One arginine stands apart in this site on a GatB/YqeY domain-containing protein from Gemmatimonadota: it sits on a loop, while the rest of the site lies along helices. Every structure and binding effect that follows, however plausible, is a prediction and has not been measured.

The target: MSSRRHIPLSPACMPMTSISDLEQRLRDALDTSRRNRDGDRTKLLTTLLSDVKNRAIETRGTLDEADVVAVLARAHGQRVEAARQMNEAGRRDLAEKEEAQARVIEEFLPPPLAEEDVRRRVRELVAEGVDQMGPLMGRLMPELRGRFDGGEASRIVREELQG

The starting design, a 64-residue minibinder: PISFKELKKQFLKELKKKISGDDVIELILSLLPKADPGDDENDDDEYYSPSFLFRIYLDYRKNQ

Predicted starting complex, target first:
Amino acid sequence: MSSRRHIPLSPACMPMTSISDLEQRLRDALDTSRRNRDGDRTKLLTTLLSDVKNRAIETRGTLDEADVVAVLARAHGQRVEAARQMNEAGRRDLAEKEEAQARVIEEFLPPPLAEEDVRRRVRELVAEGVDQMGPLMGRLMPELRGRFDGGEASRIVREELQG
Amino acid sequence: PISFKELKKQFLKELKKKISGDDVIELILSLLPKADPGDDENDDDEYYSPSFLFRIYLDYRKNQ
Repeated sequence: MSSRRHIPLSPACMPMTSISDLEQRLRDALDTSRRNRDGDRTKLLTTLLSDVKNRAIETRGTLDEADVVAVLARAHGQRVEAARQMNEAGRRDLAEKEEAQARVIEEFLPPPLAEEDVRRRVRELVAEGVDQMGPLMGRLMPELRGRFDGGEASRIVREELQG
Repeated sequence: PISFKELKKQFLKELKKKISGDDVIELILSLLPKADPGDDENDDDEYYSPSFLFRIYLDYRKNQ
């Protein structure tokens, strides 16, 4: 008798013994890019998987799904910043290469949060009684990892606490 | 030609000479022609790209 597949196992059933779904997506994408002979994509995906591996070593192998997202978000942010500085230096040719890599990374990231989404979350936390800068940032930042700039989040929190 | 290990060492040494973010792209471009990936059996070009060295710079700046 075949089992029904409409109820997946909870994440808590598999957290310690499997690679993250995002890491597996990266590995599958790497295999596909190799078969397609897409050299630039292959090189980027190899680098991203190396970043994930290095992060796991730093955390002694306690990397969860959110940690993998954070690794990719950091890699994305580095390419965006590199492109910005390369444009400022008049090197549009180099900036375009960085932007292309950033777009590939975006294929794997959750959608970025809008400022309005962050403000709404801040107001929710204040309504729960978290109305001090430090504790509020401590609750907010783990939820924003890889989806919103921390400096901008800090600005939003200050504005919301004033109003 | 220099290995990636030596390239990174040289890059970090130059960063300590009070280089600004505006100058870092020029530094990266001045160093890249010296690199030789041929000694690495993996032929891993990403270690010799402007974006990878820029990543090293961002980590360096963050730890200042």

That arginine is the target's Arg91. The binder approaches the site mainly with helices 2 and 3 and the loop between them. Each trial alters the working design, the best one so far.

## Trial 1: loop and helix 3

Does E46P+F54R disrupt the binder's association with the target?

Result: Yes, predicted association weakens. The binder's Glu46 rests against target Thr47, and its Phe54 against Glu81, Ala82 and Gln85. The variant has no reliable placement on the target. Either stiffening the loop or replacing a ring with a charge could be responsible.

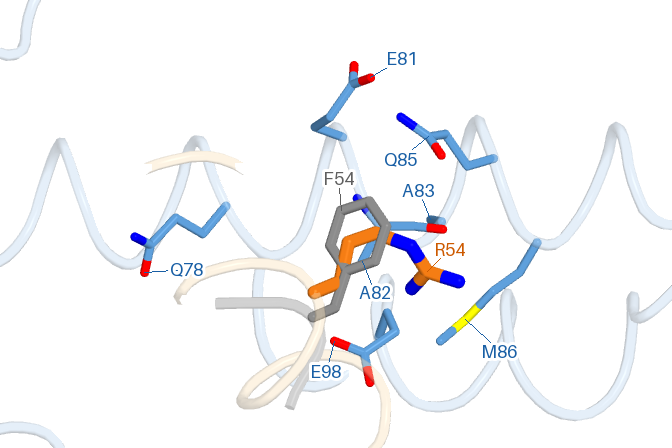
F54R laid onto the earlier pose near target Glu81, Ala82 and Gln85, with the old side chain gray, the new one orange and target residues blue. Here and below, any dashes link polar atoms that lie close in one sampled model; a bond that most other predictions lack is treated as absent in the text.

## Trial 2: position 51

S51Y: keep or toss?

Result: Toss; predicted binding worsens. Ser51, on binder helix 3, hydrogen-bonds to target Glu98. Tyrosine also has a hydroxyl, but on a bulky ring that probably does not fit, and the pose becomes uncertain.

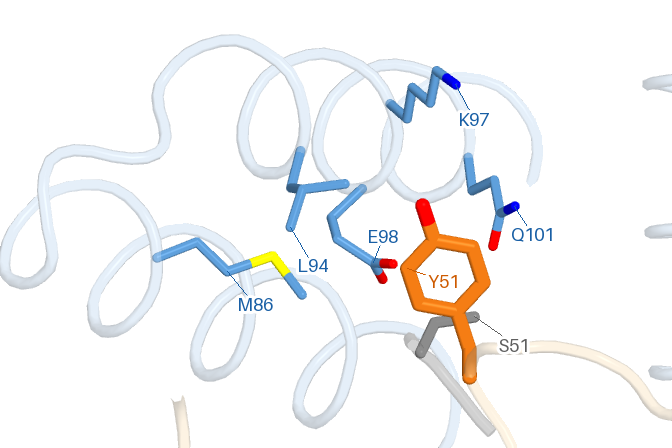
S51Y laid onto the earlier pose near target Met86, Leu94 and Glu98.

## Trial 3: positions 42 and 59

How does N42K+D59E stack up against the working design?

Result: Ahead in predicted binding, so both changes stay. On binder helix 3, Glu59 keeps Asp59's salt bridge to target Arg74, with a longer reach. Loop position 42 has no lasting contact before or after, though the binder's Asp45 gains a salt bridge to target Lys43. Neither change can be credited alone.

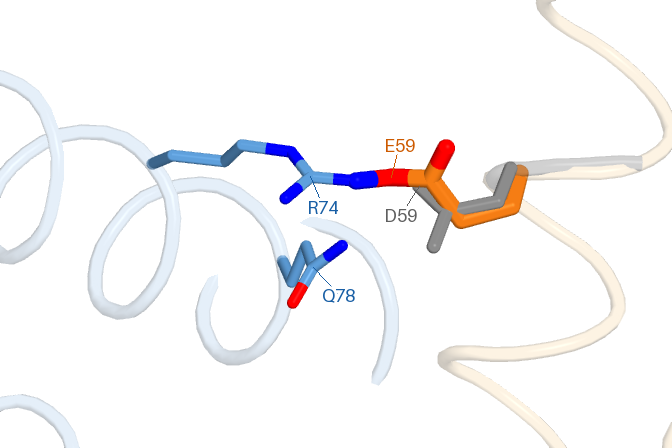
D59E beside target Arg74 and Gln78.

## Trial 4: position 29

Does L29E disrupt association?

Result: No, it is predicted to promote it, and is carried forward. Leu29, on binder helix 2, now lies against target Leu94; glutamate instead forms a salt bridge with Arg91. Pairing that charge appears worth more than the hydrophobic contact. The binder's Asp22 also loses an unfavorable closeness to target Glu88.

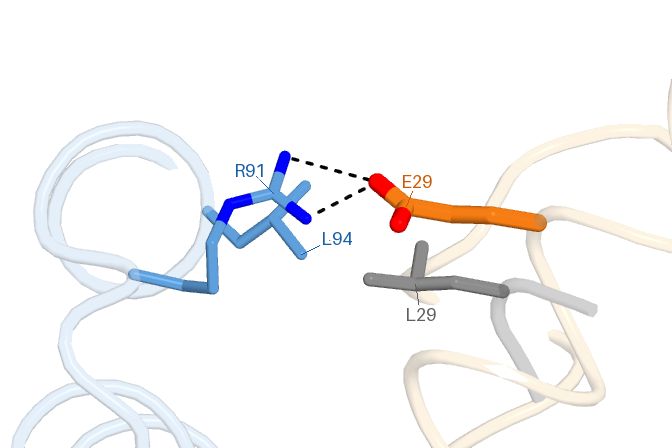
L29E with target Arg91 and Leu94.

## Trial 5: positions 54 and 59

Is F54W+E59D one to keep or toss?

Result: Toss; computed binding is far worse. The binder's Phe54 sits against target Ala82, Gln85 and Met86, and Glu59 pairs with Arg74. No dependable pose remains. Since the starting design accommodates Asp59, the larger tryptophan is the likelier cause, though it is not tested alone.

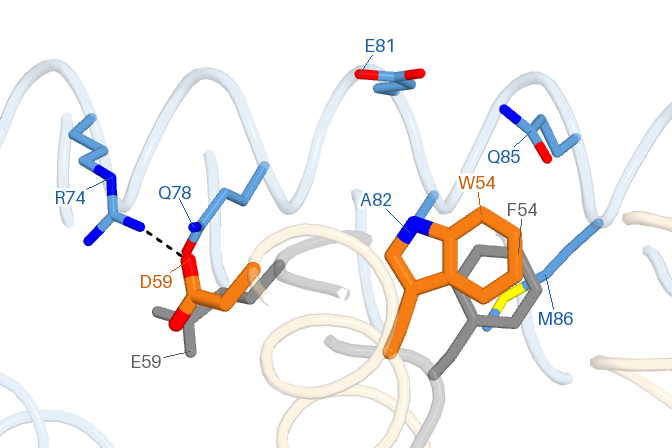
F54W+E59D with target Arg74, Ala82, Gln85 and Met86.

## Trial 6: position 54

Where does F54Y stand against the working design?

Result: Far behind in predicted binding. Just one hydroxyl is added to the binder ring that meets target Ala82, Gln85 and Met86, yet the placement becomes unreliable. The spot may lack room for the hydroxyl, or a partner to compensate for burying it.

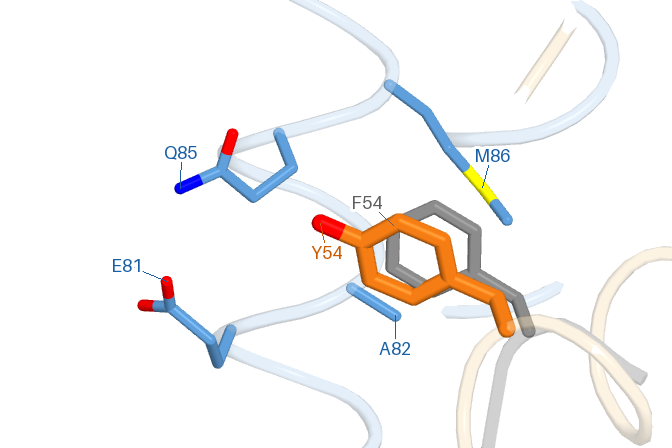
F54Y beside target Ala82, Gln85 and Met86.

## Trial 7: positions 55 and 59

Does R55N+E59D disrupt association?

Result: Yes, severely, in the prediction. Arg55, on binder helix 3, lies against target Arg79 despite their like charges, while Glu59 pairs with Arg74. Shortening both leaves no credible pose. Arginine's long side chain may supply contact that outweighs the repulsion, but the paired change prevents a firm conclusion.

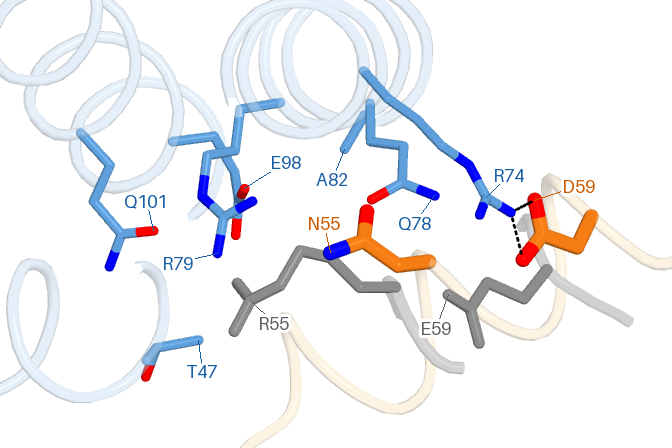
R55N+E59D with target Arg74, Gln78 and Arg79.

## Trial 8: positions 55 and 59

R55V+E59Y: keep or toss?

Result: Toss; predicted binding falls sharply, and the pose is unresolved. At binder position 55, valine lacks arginine's reach toward target Arg79 and suits a helix less well. Tyr59 cannot reproduce the salt bridge to target Arg74. Either loss could matter.

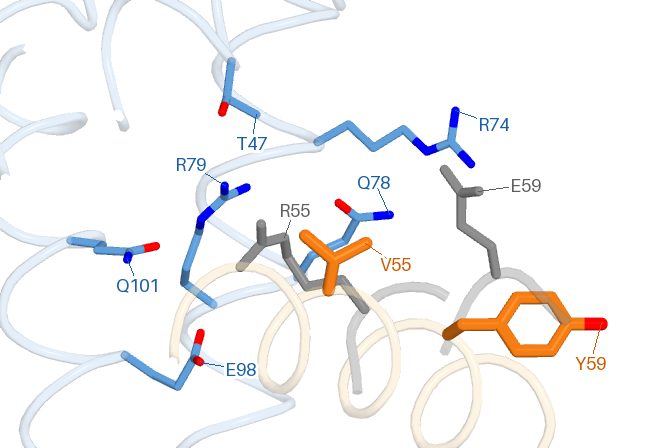
R55V+E59Y laid onto the earlier pose near target Arg74, Gln78 and Arg79.

## Trial 9: position 51

How does S51D compare with the working design?

Result: It trails far behind in modelled binding, with no trustworthy placement. The binder's Ser51 hydrogen-bonds to target Glu98, whereas aspartate would set one negative charge against another. Together with the tyrosine result, this suggests a spot intolerant of both bulk and acid.

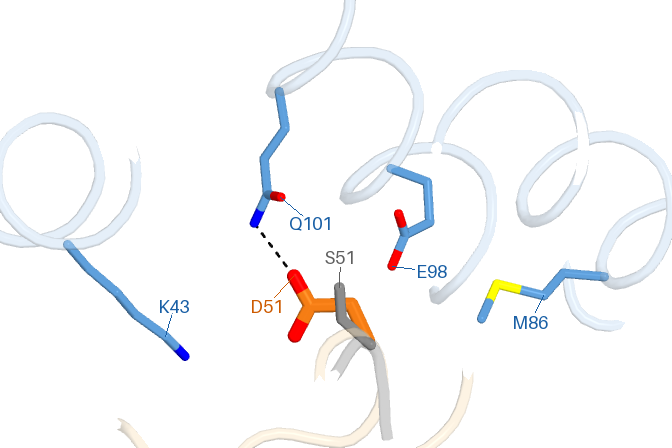
S51D with target Met86, Glu98 and Gln101.

## Trial 10: position 21

Does G21P disrupt association?

Result: No, predicted association improves, and proline stays. Gly21, on binder helix 2, has no lasting target contact; Pro21 grazes Gln85. The binder's Arg55 also gains contact with target Gln78. Proline often suits the beginning of a helix, so a steadier backbone may contribute.

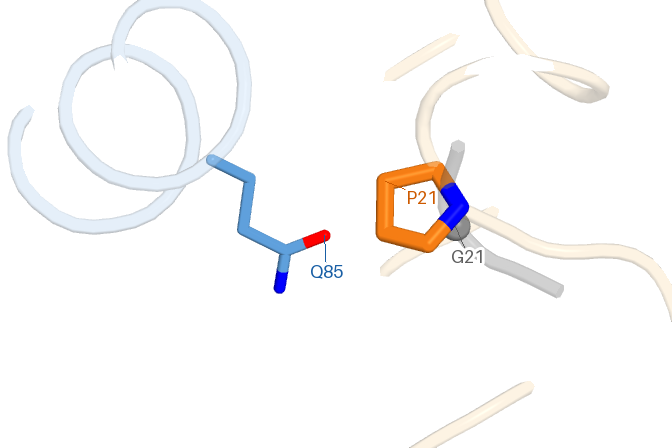
G21P beside target Gln85.

## Trial 11: positions 21 and 46

Should we keep or toss P21D+E46L?

Result: Toss; expected binding is much worse. The binder's Pro21 only brushes target Gln85, and its loop residue Glu46 brushes Thr47 and Arg79. Such light contacts hardly explain why the variant has no reliable pose. Losing proline's rigidity, or the acid near Arg79, might.

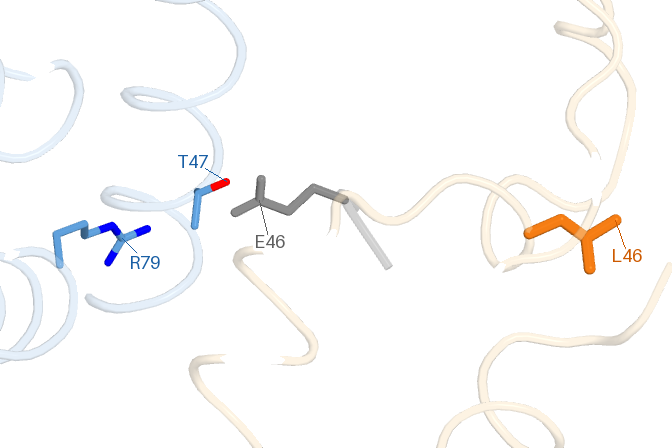
E46L laid onto the earlier pose near target Thr47 and Arg79.

## Trial 12: position 58

How does L58A stack up against the working design?

Result: Far behind in predicted binding. Leu58, one turn along binder helix 3 from Phe54, covers target Gln78, Glu81 and Ala82. With alanine, the pose is in doubt. Even polar residues offer carbon stems to lean on, and a methyl group probably cannot reach them.

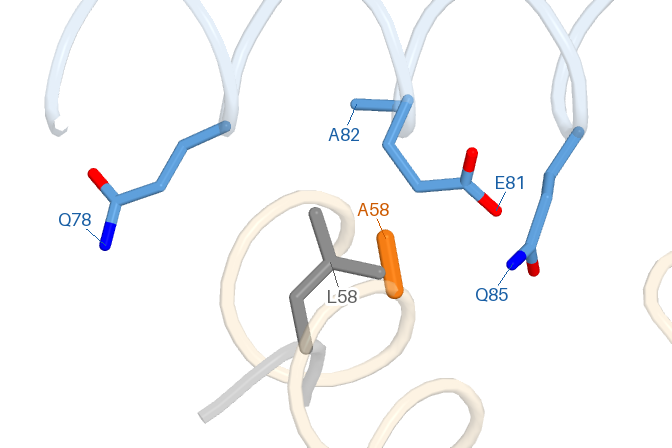
L58A with target Gln78, Glu81 and Ala82.

## Trial 13: position 54

Does F54L disrupt association?

Result: Yes, computed association suffers badly, and no settled pose emerges. Leucine keeps the binder hydrophobic opposite target Ala82, Gln85 and Met86, but is smaller and lacks a flat ring. Taken with tyrosine, it suggests that this surface selects for phenylalanine's particular shape.

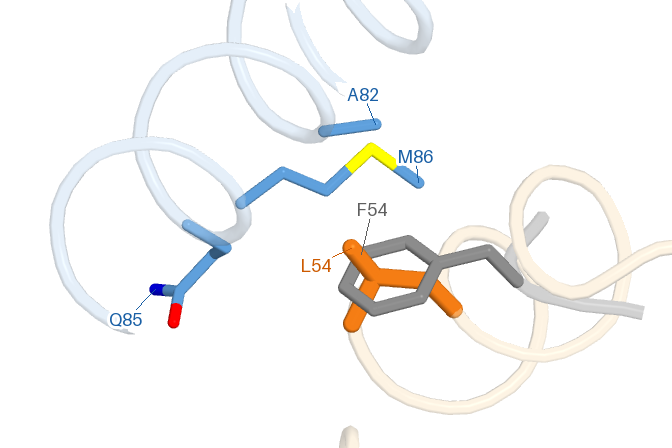
F54L beside target Ala82, Gln85 and Met86.

## Trial 14: position 25

I25F: keep or toss?

Result: Toss; predicted binding is far worse. Ile25, on binder helix 2, contacts target Met86 and Arg91, and phenylalanine adds Ala89 and Leu94. Elsewhere, the binder's Arg55 gains a salt bridge to target Glu98, while its Leu58 leaves Gln78. The contacts do not explain so large a drop, though the ring may strain the fit.

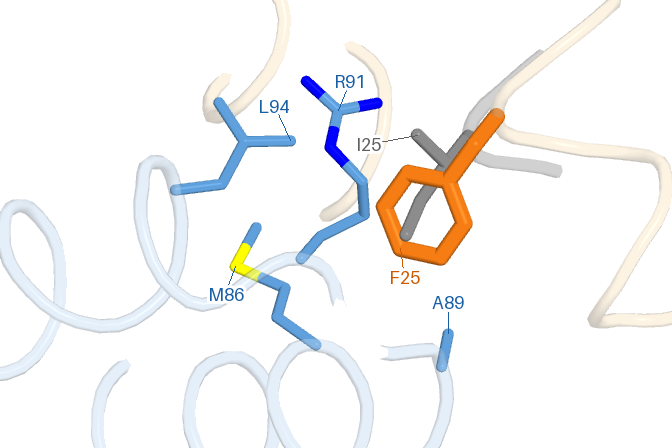
I25F with target Met86, Ala89, Arg91 and Leu94.

## Trial 15: positions 45 and 51

Where does D45P+S51G stand against the working design?

Result: Ahead in predicted binding; both changes are carried forward. The binder's Asp45 by now has no lasting contact, whereas Pro45 rests on target Lys43. Gly51 gives up serine's hydrogen bond and just skims target Met86 and Glu98.

As with I25F, the binder's Arg55 pairs with Glu98 and its Leu58 leaves Gln78, so those shifts alone cannot account for the gain. A firmer loop or extra room at position 51 may help, but the two are not separated.

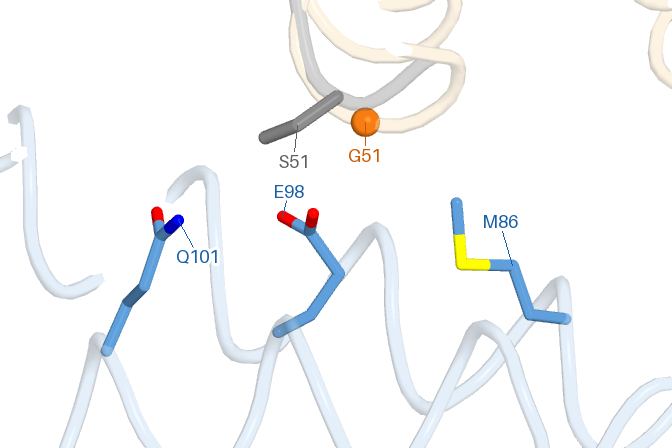
S51G with target Met86, Glu98 and Gln101.

## Trial 16: position 46

Does E46Q disrupt association?

Result: No, predicted association is about the same, and Glu46 stays. This binder loop residue currently forms a salt bridge with target Arg79; glutamine loses it and lies against Thr47. The bridge seems dispensable, at least when a polar side chain of similar size takes over.

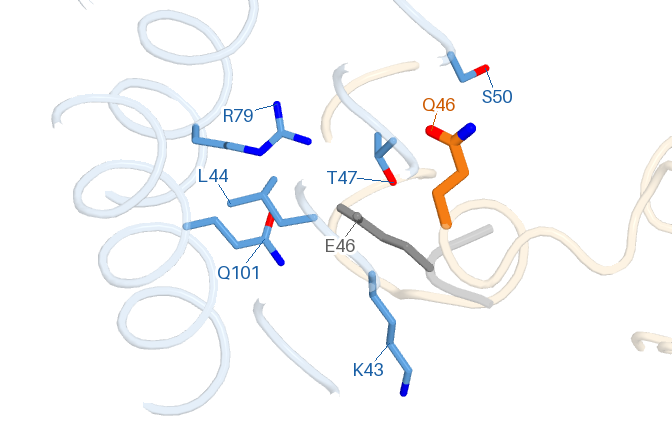
E46Q with target Thr47 and Arg79.

## Trial 17: positions 54 and 57

Is F54A+Y57V one to keep or toss?

Result: Toss; modelled binding drops steeply, with no dependable placement. Binder helix 3 loses the Phe54 ring over target Ala82, Gln85 and Met86, along with Tyr57, which lightly meets Gln85. Earlier trials make Phe54 the likelier cause, although Tyr57 may also support the fold.

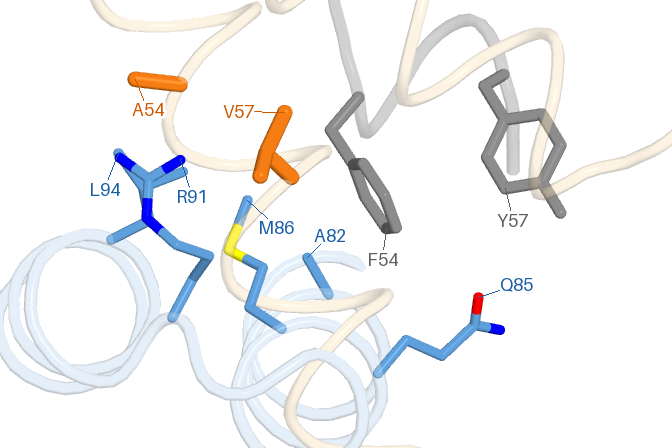
F54A+Y57V laid onto the earlier pose near target Ala82, Gln85 and Met86.

## Trial 18: position 1

How does P1M compare with the working design?

Result: Roughly level in predicted binding, so Pro1 remains. Neither residue makes lasting contact with the target from the binder's N-terminus, which fits the lack of an effect.

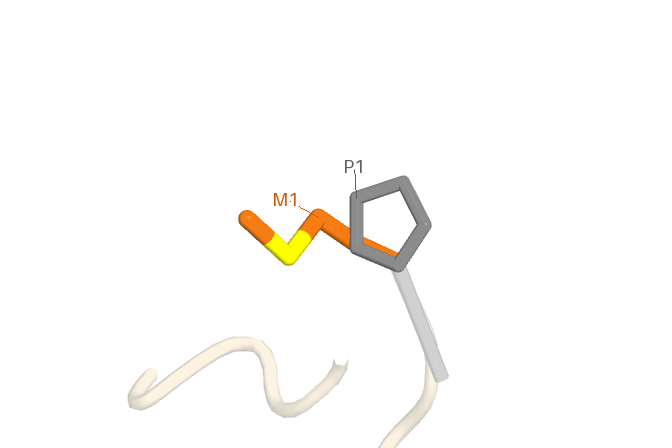
P1M, with no target residue close enough to draw.

## Trial 19: positions 22 and 23

Does D22K+D23Q disrupt association?

Result: No, association is predicted to strengthen, and both changes stay. On binder helix 2, Lys22 touches target Ala89 just as Asp22 does, and position 23 has no lasting contact either way. The contacts leave the gain unexplained. Reduced negative charge near target Glu88 may help, or it may ease repulsion within the acidic binder.

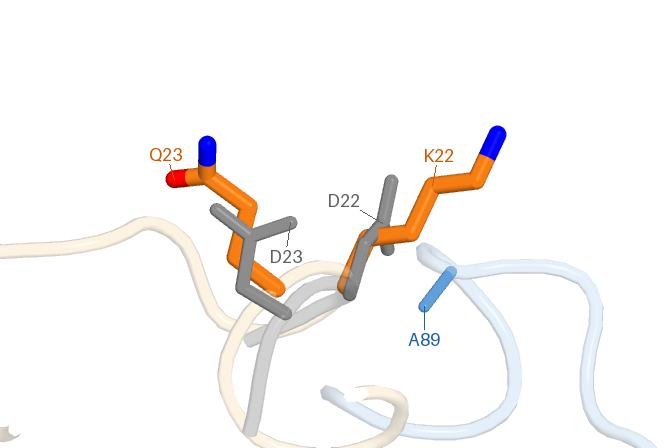
D22K+D23Q beside target Ala89.

## What the target wants

The best design overall carries G21P+D22K+D23Q+L29E+N42K+D45P+S51G+D59E. Its predicted binding is far better than the starting design's, and its interface is modelled with confidence.

The final design: PISFKELKKQFLKELKKKISPKQVIELIESLLPKADPGDDEKDDPEYYSPGFLFRIYLEYRKNQ

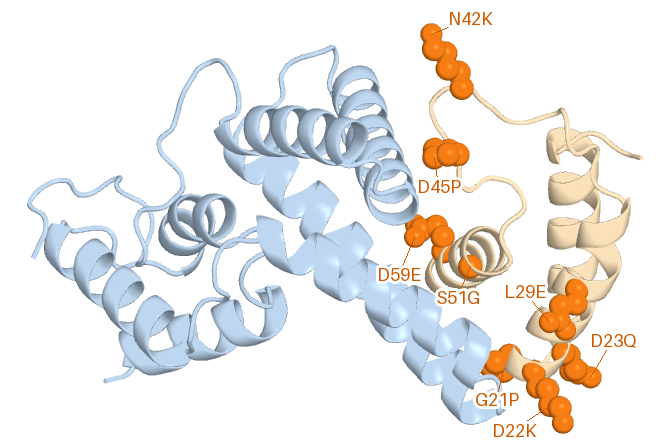
The final complex, with the target pale blue, the binder pale orange and side chains that differ from the start as orange spheres.

The predictions favor a closely fitted hydrophobic center: binder Phe54 against target Ala82, Gln85 and Met86, Leu58 against Glu81 and Ala82, and Ile25 against Met86 and Arg91. The binder's Pro50, never varied, covers target Leu94.

Around that center, they favor long charged side chains, with binder Glu29 paired to target Arg91, Glu59 to Arg74, and Arg55 to Glu98 while also lying along Gln78 and Arg79. Proline suits binder position 21, opposite Gln85. Pro45, Gly51, Lys22 and Gln23 are favored too, though, like Glu59, each is supported only as part of a paired change.

The predictions argue against replacing Phe54, even with close relatives, and against shrinking Leu58, putting a ring at position 25, or presenting bulk or acid to target Glu98 from position 51. Shortening Arg55 while altering Glu59 is also disfavored.